Q: The target is a DUF4325 domain-containing protein from Capnocytophaga.

Target sequence: METKKQHLIVKNIIDSDLAVSSDDGKKVYQAIVEALRRENIVELDFQGITIVITAFLNMAIGKLYQDFKGDFLNLHLKLVNVDDKDKALFKMVATYAKEYFANQEAFEQAVEEIL

Starting antibody Fv, with heavy (HC) and light (LC) chains each numbered sequentially: VH: EVQLQQSGPELVKPGASVKMSCKASGYIFPLYYMHWVKQKPGQGLEWIGYIIPFGGDTKYNEKFKGKATLTSDKSSSTAYMELSSLTSEDSAVYYCARGEVFDYWGQGTLVTVSA VL: DIVMTQSPATLSVTPGDRVSLSCRASQSISKYLHWYRQKSHESPRLLIKYAYLRDSGIPSRFSGSGSGSDFTLSINSVEPEDVGVYYCQNFIDYTVTFGSGTKLEIK

Here is the predicted structure of the unmutated complex.
């Protein structure tokens, strides 16, 4: 059985070309989570987005590392049409979020073993 | 609800150092810029610098290099600024503010440098 | 270095007046221009981001315009609570610059 791709266009989800708010980031996050829980491959498309900042990306992308393992996201989440000027920011957010939630998960597991 | 709670007022002598705090709540503290801003009485806003708490990356306004040191503690969601070699010119209110667009500000910490 | 020039320095108005505040950057900053209002004895508050987007909870009487190097904040009917100092600001290339401010006061 072939895994389905689901194409999510950020501009359409947030109804704006400016990806600059945490609230809009949450809308994108929720759309991604819904698709990933169906085990679809998500193609997240930044076509038409002219400005993107950390507040949006931390909520839309960064928060995903709280709910999903990095290996799962590497296989199931594809970012397309990211402007070259923004690629470093995307990498920074994903790297920090992955490391942050991995460390938090290890702490939570240690506490559970004691209790 | 996002909140930035700053430490209380400081009365210090010339030549001393002071370290103030900005405690964040309601968001993923390490993944957002934290900025510091100086305002002398009756004057405008002057940017000091930022820290990104997760990696500890800092950037300073050249005017404040050697004067201000920015640090953070991820486990307590607290950012710190230390001012060294205080003079009367350092008497001001100091604000912390989060993000690329400073969507949340602390209430300010008054520093008074007096013999 | 980018210099942000605000004019006028002080603006005295009557409630209900339509006012415009100017901010000019010494070089193009595209739409990376934000507006804050600081009331007496309070922290600044974000009003407009990216030249024209109102922040959450900001009344519709506030609007922003401009691109490149010339920007305007408009208040279409000033209210007494709008008294304060208005700052423009950019955050580009990992550095932040504030304008010198425009003081808005009621006659």
């Amino acid at each position: 059985m072939e895994t389905k791709k689901q194409h999510l266009i950020v501009k359409n989800i947030i109804d704006s070309d400016l990806a600059v708010s945490s609230d809009d980031g949450k809308k994108v996050y929720q759309a991604i989570v819904e698709a990933l829980r169906r085990e679809n491959i998500v193609e997240l498309d930044f076509q038409g987005i002219t400005i993107v900042i950390t507040a949006f990306l931390n909520m839309a992308i960064g928060k995903l590392y709280q709910d999903f393992k990095g290996d799962f996201l590497n296989l199931h989440l594809k970012l397309v049409n990211v402007d070259d000027k923004d690629k470093a920011l995307f990498k920074m957010v994903a790297t920090y979020a992955k490391e942050y939630f991995a460390n938090q998960e290890a702490f939570e597991q240690a506490v559970e073993e004691i209790l | 609800e996002v909140q930035l709670q700053q430490s209380g007022p400081e009365l210090v002598k010339p030549g001393a150092s002071v370290k103030m705090s900005c405690k964040a709540s309601g968001y993923i503290f390490p993944l957002y810029y934290m900025h510091w801003v100086k305002q002398k009485p009756g004057q405008g806003l002057e940017w000091i610098g930022y820290i990104i708490p997760f990696g500890g990356d800092t950037k300073y306004n050249e005017k404040f290099k050697g004067k201000a040191t920015l640090t953070s503690d991820k486990s307590s969601s607290t950012a710190y600024m230390e001012l060294s070699s205080l003079t009367s010119e350092d008497s001001a209110v100091y604000y912390c503010a989060r993000g690329e667009v400073f969507d949340y500000w602390g209430q300010g910490t008054l520093v008074t440098v007096s013999a | 270095d980018i210099v942000m020039t605000q004019s006028p320095a002080t603006l005295s108005v009557t409630p209900g007046d339509r006012v415009s505040l100017s901010c000019r950057a010494s070089q193009s900053i595209s739409k990376y221009l934000h507006w804050y209002r600081q009331k007496s004895h309070e922290s600044p508050r974000l009003l407009i981001k990216y030249a024209y987007l109102r922040d959450s909870g900001i009344p519709s009487r506030f609007s922003g315009s401009g691109s490149g190097s010339d920007f305007t904040l408009s208040i279409n009917s000033v209210e007494p609570e709008d008294v304060g100092v208005y700052y423009c600001q950019n955050f580009i290339d990992y550095t932040v610059t504030f304008g010198s401010g425009t003081k808005l006061e009621i006659k």

A: All structures and binding changes here come from computational prediction, not from laboratory measurement.

Q: HC Glu100, in CDR-H3, lies against target Ile53 and Thr54 and hydrogen-bonds to Thr54's backbone and side chain. Does p.Glu100Leu leave affinity intact?

A: No, predicted affinity drops sharply. The complex can no longer be modelled with confidence, so there are no new contacts to describe. Leucine's side chain cannot accept hydrogen bonds, which suggests that the carboxylate anchors the interface.

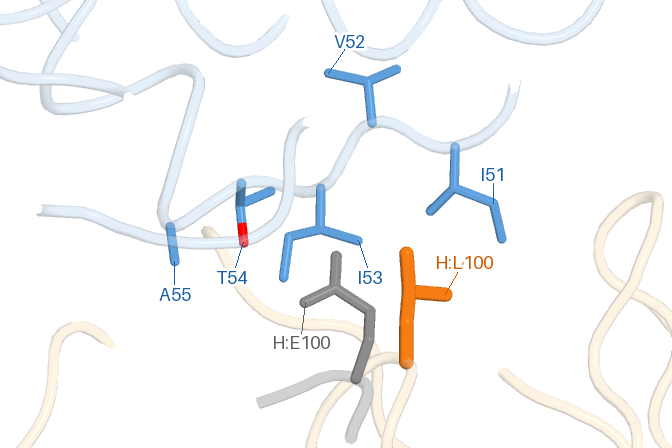
HC p.Glu100Leu near target Ile53, Thr54 and Ala55, with the old side chain gray, the new one orange and target residues blue. Only one of the repeated predictions is pictured each time, with dashes for its possible hydrogen bonds; a bond that most other predictions lack is treated as absent in the text.

Q: LC Thr95, in CDR-L3, has no consistent contact with the target. If we make p.Thr95Ile, do we lose affinity?

A: No, predicted affinity is kept. Isoleucine does not engage the target either, so its extra hydrophobic surface probably goes unused. Threonine stays.

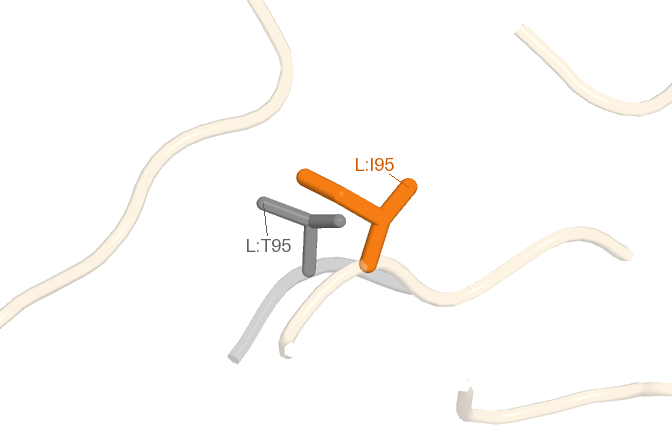
LC p.Thr95Ile, with no target residue close enough to show.

Q: LC Phe91, in the same loop, also lacks a stable target contact. Say we engineer in p.Phe91Thr. Gain, loss, or no real change?

A: A predicted gain, and this variant becomes the working design. Threonine makes no lasting contact itself, but HC Tyr33 now meets target Thr54. The effect seems indirect: removing a bulky ring may let the neighbouring loops settle differently.

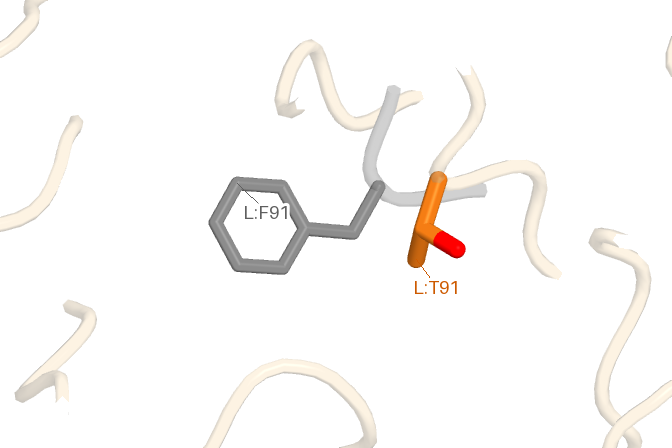
LC p.Phe91Thr, with no target residue near enough to draw.

Q: LC Tyr50, in CDR-L2, rests on target Val20, Ile51 and Ile53. How would you label p.Tyr50Leu: gain, loss, or neutral?

A: A large predicted loss. Leucine keeps Val20 and Ile51 and picks up target Leu18, but misses Ile53. A salt bridge between LC Lys31 and target Asp17 also disappears. This hydrophobic patch seems to need the reach and flat face of a ring.

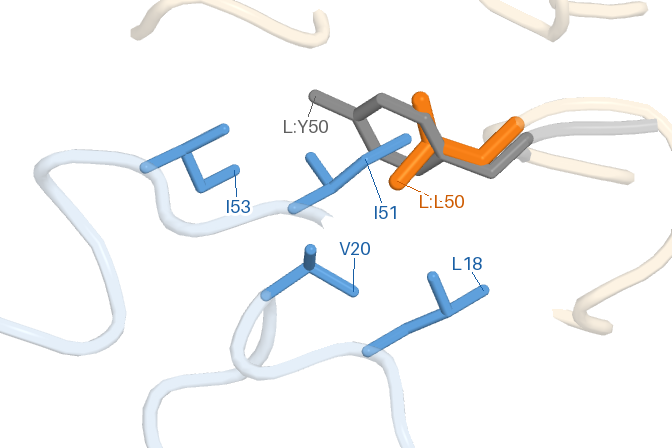
LC p.Tyr50Leu among target Leu18, Val20, Ile51 and Ile53.

Q: HC Phe54, in CDR-H2, touches target Tyr96, Glu99 and Tyr100. Would p.Phe54Tyr be a gain or a loss for binding?

A: Neither one, as modelled, so phenylalanine stays. Tyrosine holds on to Tyr96 and hydrogen-bonds to Glu99, but the Tyr100 contact goes, as does LC Lys31's salt bridge. These changes may cancel out.

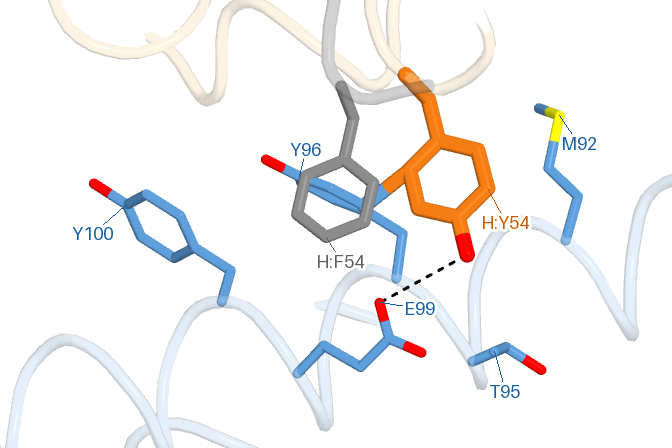
HC p.Phe54Tyr beside target Tyr96, Glu99 and Tyr100.

Q: Back at LC Tyr50, which covers target Val20, Ile51 and Ile53, does p.Tyr50Ile leave affinity intact?

A: No, predicted affinity drops, though less than with leucine. Isoleucine likewise touches target Leu18, Val20 and Ile51 while giving up Ile53, and LC Lys31's salt bridge is lost. This time HC Val101 reaches Ile53, perhaps softening the loss. Neither aliphatic side chain stands in for the ring.

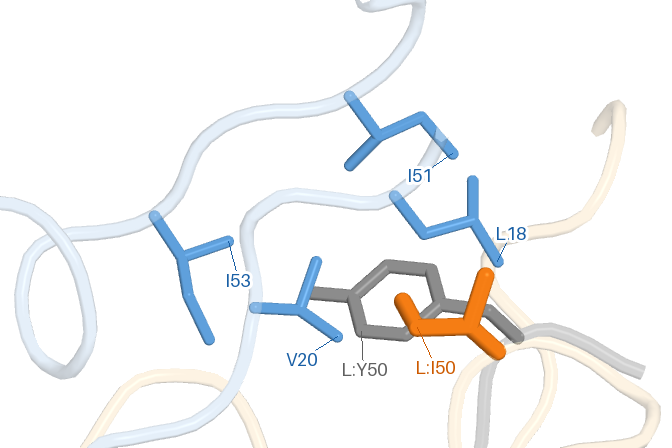
LC p.Tyr50Ile with target Leu18, Val20, Ile51 and Ile53.

Q: HC Leu31, in CDR-H1, sits against target Asn58 and Tyr96, and its backbone hydrogen-bonds to Asn58. If we make p.Leu31Tyr, do we lose affinity?

A: Yes, computed affinity falls. Tyrosine extends to target Ala97 and Tyr100 and hydrogen-bonds to Tyr96's backbone, but the bond to Asn58 goes. HC Pro30 and Phe54 both leave Tyr100, and LC Lys31's salt bridge breaks. The larger ring apparently makes its contacts at its neighbours' expense.

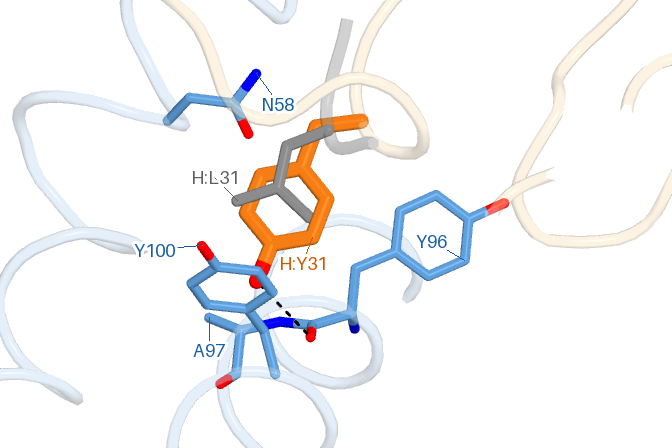
HC p.Leu31Tyr near target Asn58, Tyr96, Ala97 and Tyr100.

Q: Say we put p.Phe54Ser into the HC, removing the ring that meets target Tyr96, Glu99 and Tyr100. What happens to binding?

A: No real change is predicted, and phenylalanine remains. Serine touches only Tyr96, which suggests that the ring's contacts with Glu99 and Tyr100 contribute little in this design.

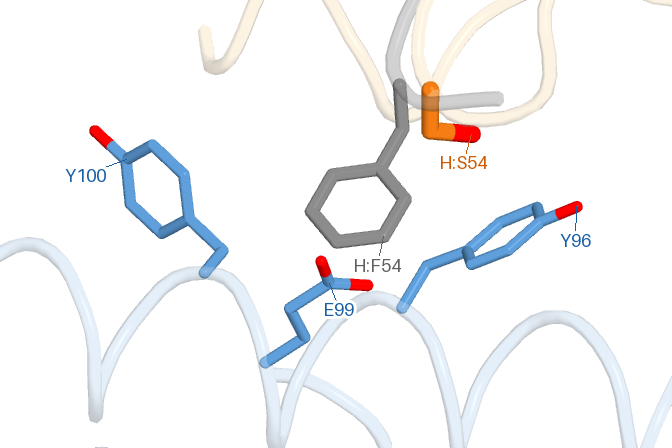
HC p.Phe54Ser alongside target Tyr96, Glu99 and Tyr100.

Q: HC Asp57, in CDR-H2, only grazes target Tyr96. Is p.Asp57Arg a gain, a loss, or neutral?

A: Neutral in the prediction, so aspartate stays. Arginine finds no regular partner on the target. Charge reversal probably matters little this far out on the rim.

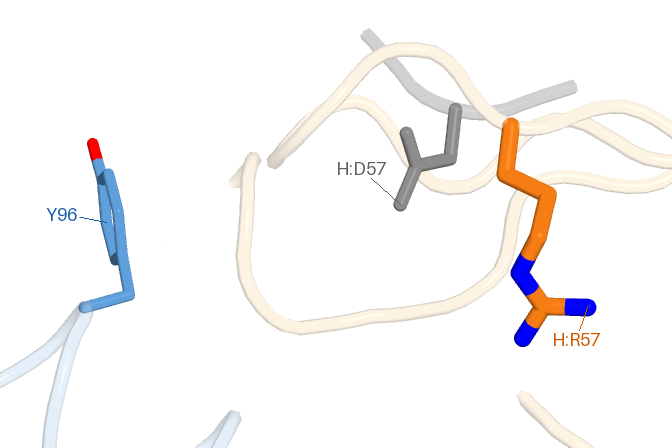
HC p.Asp57Arg near target Tyr96.

Q: HC Ile52, also in CDR-H2, leans on target Met92. Would p.Ile52Leu be a gain or a loss?

A: A predicted gain, and it joins LC p.Phe91Thr in the working design. Leucine touches the same Met92, so the contacts alone don't explain it. Moving the branch one carbon away from the backbone may give a better fit against the methionine.

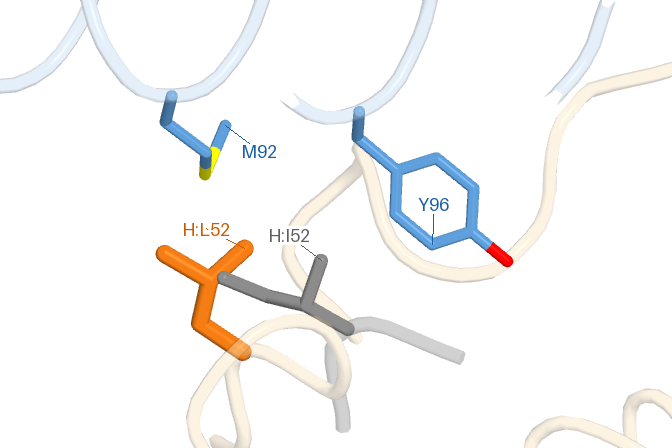
HC p.Ile52Leu with target Met92 and Tyr96.

Q: Does replacing that new HC leucine against target Met92, with p.Leu52Phe, leave affinity intact?

A: No, modelled affinity drops. Phenylalanine keeps Met92 and adds target Thr54, but the ring may be too bulky for the space. Since leucine also outdoes isoleucine, exact shape seems to count for more than hydrophobic size.

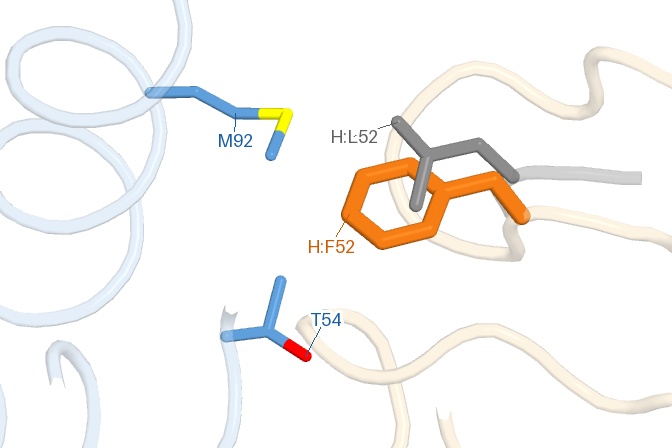
HC p.Leu52Phe near target Thr54 and Met92.

Q: HC Tyr32, in CDR-H1, now contacts target Thr54, Ala55 and Asn58, with a hydrogen bond to Asn58. If we make p.Tyr32Trp, do we lose affinity?

A: No, predicted affinity is kept, though tyrosine stays. Tryptophan retains only Ala55. Its broader ring might compensate, but the contacts don't show why so little changes.

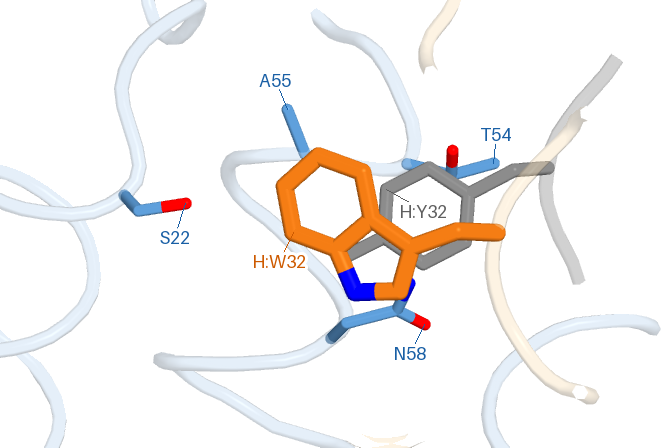
HC p.Tyr32Trp near target Ser22, Thr54, Ala55 and Asn58.

Q: With Leu52 in place, HC Phe54 lies against target Met92 and Tyr96. Say we engineer in p.Phe54Tyr here. Gain, loss, or no real change?

A: A predicted gain, and it enters the working design. Tyrosine touches the same residues, so no new contact accounts for it. This mutation was neutral alongside HC Ile52, so Leu52 may position the ring where a hydroxyl suits the surroundings better.

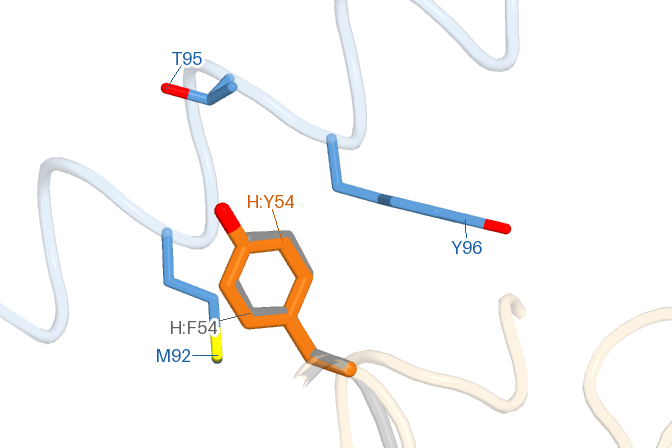
HC p.Phe54Tyr beside target Met92, Thr95 and Tyr96.

Q: HC Asp103, in CDR-H3, just brushes target Ala55. How would you label p.Asp103Ala?

A: A predicted loss. Alanine has no persistent contact, and the other HC loops rearrange. Leu52 gains target Tyr96 and Tyr54 hydrogen-bonds to target Glu99, but Ile28 and Pro30 leave Tyr96, and Leu31 no longer nestles against target Asn58. The aspartate may help shape CDR-H3 and thereby set how the whole chain docks.

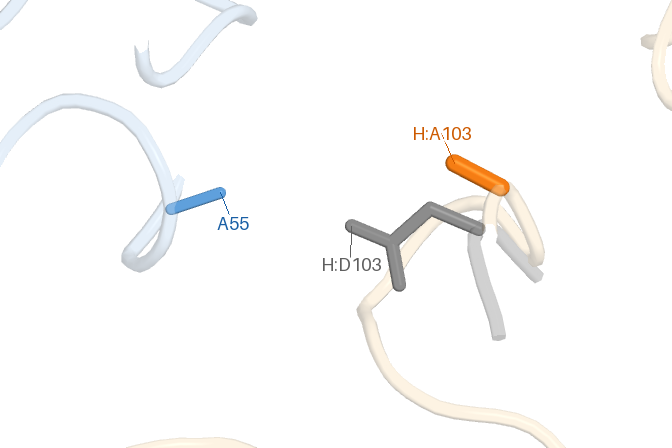
HC p.Asp103Ala near target Ala55.

Q: HC Ile28, in CDR-H1, tucks against target Tyr96, Tyr100 and Phe101. Would p.Ile28Tyr be a gain or a loss?

A: A loss, by prediction. Tyrosine only skims target Gln66 and Phe101. LC Tyr52 gains a hydrogen bond to target Asp17, while HC Tyr33 parts from target Thr54. A compact branched side chain probably fits this aromatic cluster better than another ring does.

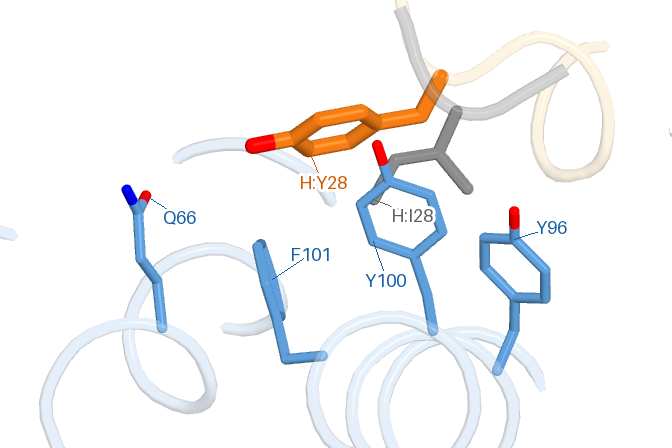
HC p.Ile28Tyr with target Gln66, Tyr96, Tyr100 and Phe101.

Q: LC Tyr32, in CDR-L1, covers target Ile51. Does p.Tyr32Ile leave affinity intact?

A: No, predicted affinity drops. The shorter isoleucine hardly reaches Ile51, and LC Tyr50 loses target Ile53. The ring may both cover Ile51 and hold the other tyrosine in position.

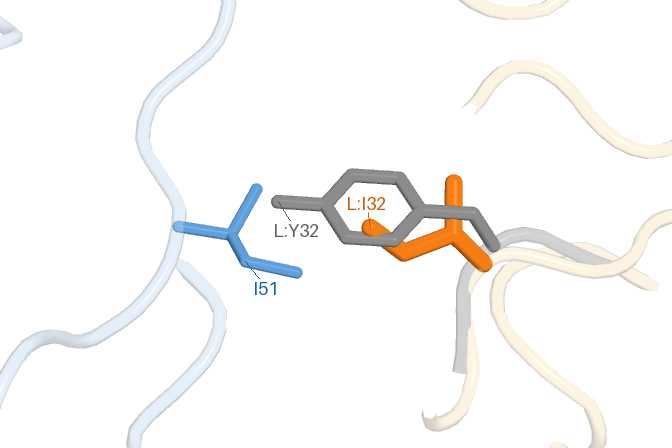
LC p.Tyr32Ile next to target Ile51.

Q: In the current working design, HC Tyr32 touches target Thr54, Ala55 and Asn58. If we make p.Tyr32Trp now, do we lose affinity?

A: Yes, predicted affinity falls steeply. Tryptophan again keeps only Ala55, and LC Lys49 also loses its hydrogen bond to the backbone of target Val20. The same mutation was tolerated before HC p.Phe54Tyr, so the present arrangement may leave less room to absorb a larger ring.

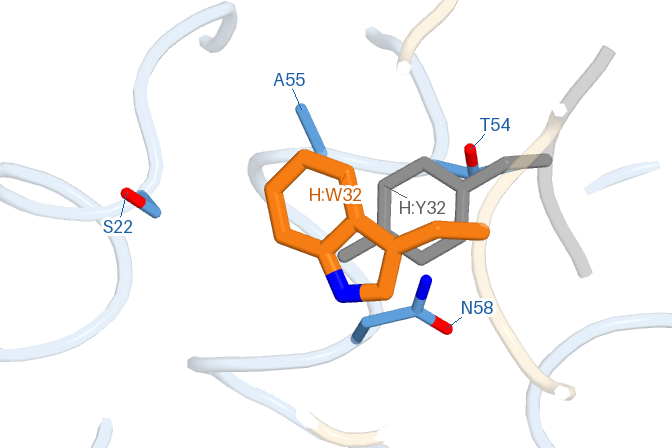
HC p.Tyr32Trp with target Ser22, Thr54, Ala55 and Asn58.

Q: LC Ile29, in CDR-L1, makes no sustained target contact. Say we engineer in p.Ile29Leu. Gain, loss, or no real change?

A: No real change is predicted, so isoleucine stays. Leucine does not engage the target either, and probably fills the same role within the loop.

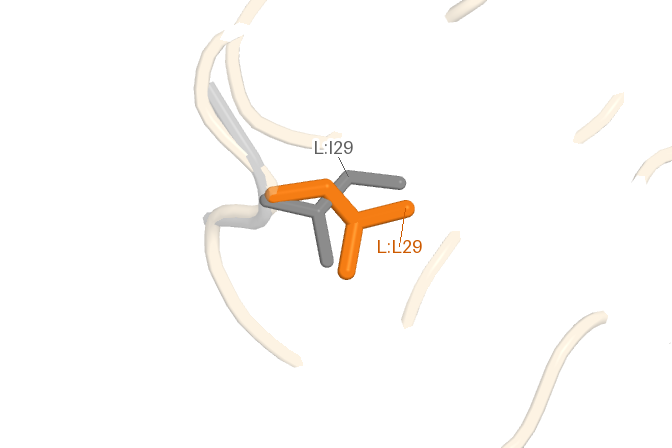
LC p.Ile29Leu, with no target residue close enough to appear.

Q: Which design comes out best overall?

A: The one carrying HC p.Ile52Leu/p.Phe54Tyr and LC p.Phe91Thr. It is predicted to bind far better than the starting design, with a confidently modelled interface.

Its sequence is: VH: EVQLQQSGPELVKPGASVKMSCKASGYIFPLYYMHWVKQKPGQGLEWIGYILPYGGDTKYNEKFKGKATLTSDKSSSTAYMELSSLTSEDSAVYYCARGEVFDYWGQGTLVTVSA VL: DIVMTQSPATLSVTPGDRVSLSCRASQSISKYLHWYRQKSHESPRLLIKYAYLRDSGIPSRFSGSGSGSDFTLSINSVEPEDVGVYYCQNTIDYTVTFGSGTKLEIK

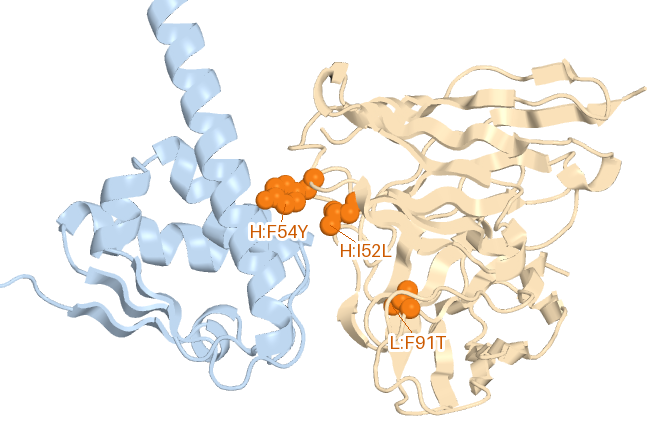
The whole final complex, with the target pale blue, the binder pale orange and side chains that differ from the start as orange spheres.

Q: What does this target want from a binder?

A: At the centre, the predictions favor a hydrogen-bond acceptor for target Thr54, supplied by HC Glu100 and flanked by HC Tyr32 and Tyr33.

On the target's helical surface, they favor moderately sized aliphatic side chains. HC Ile28 fits against Tyr96, Tyr100 and Phe101. HC Leu31 meets Met92, Val93 and Tyr96 while its backbone bonds to Asn58. HC Leu52 rests on Met92, and with it in place, tyrosine is preferred to phenylalanine at HC position 54.

Over the target's hydrophobic loops, they favor aromatic rings: LC Tyr50 across Val20, Ile51 and Ile53, and LC Tyr32 on Ile51. Around these, LC Tyr52 and Leu53 cover target Leu18, LC Lys31 pairs with target Asp17, and LC Lys49 bonds to the backbone of target Val20, though none of these supporting residues is tested by mutation. Behind the interface, threonine is favored over phenylalanine at LC position 91, and HC Asp103 is worth keeping despite its marginal contact.

The predictions argue against replacing HC Glu100 with a hydrophobic residue, putting rings at HC positions 28, 31 or 52, enlarging HC Tyr32 to tryptophan, or making LC Tyr32 or Tyr50 aliphatic. They also show that extra contacts need not help, and that a neutral mutation can become a gain or a loss once its neighbours change.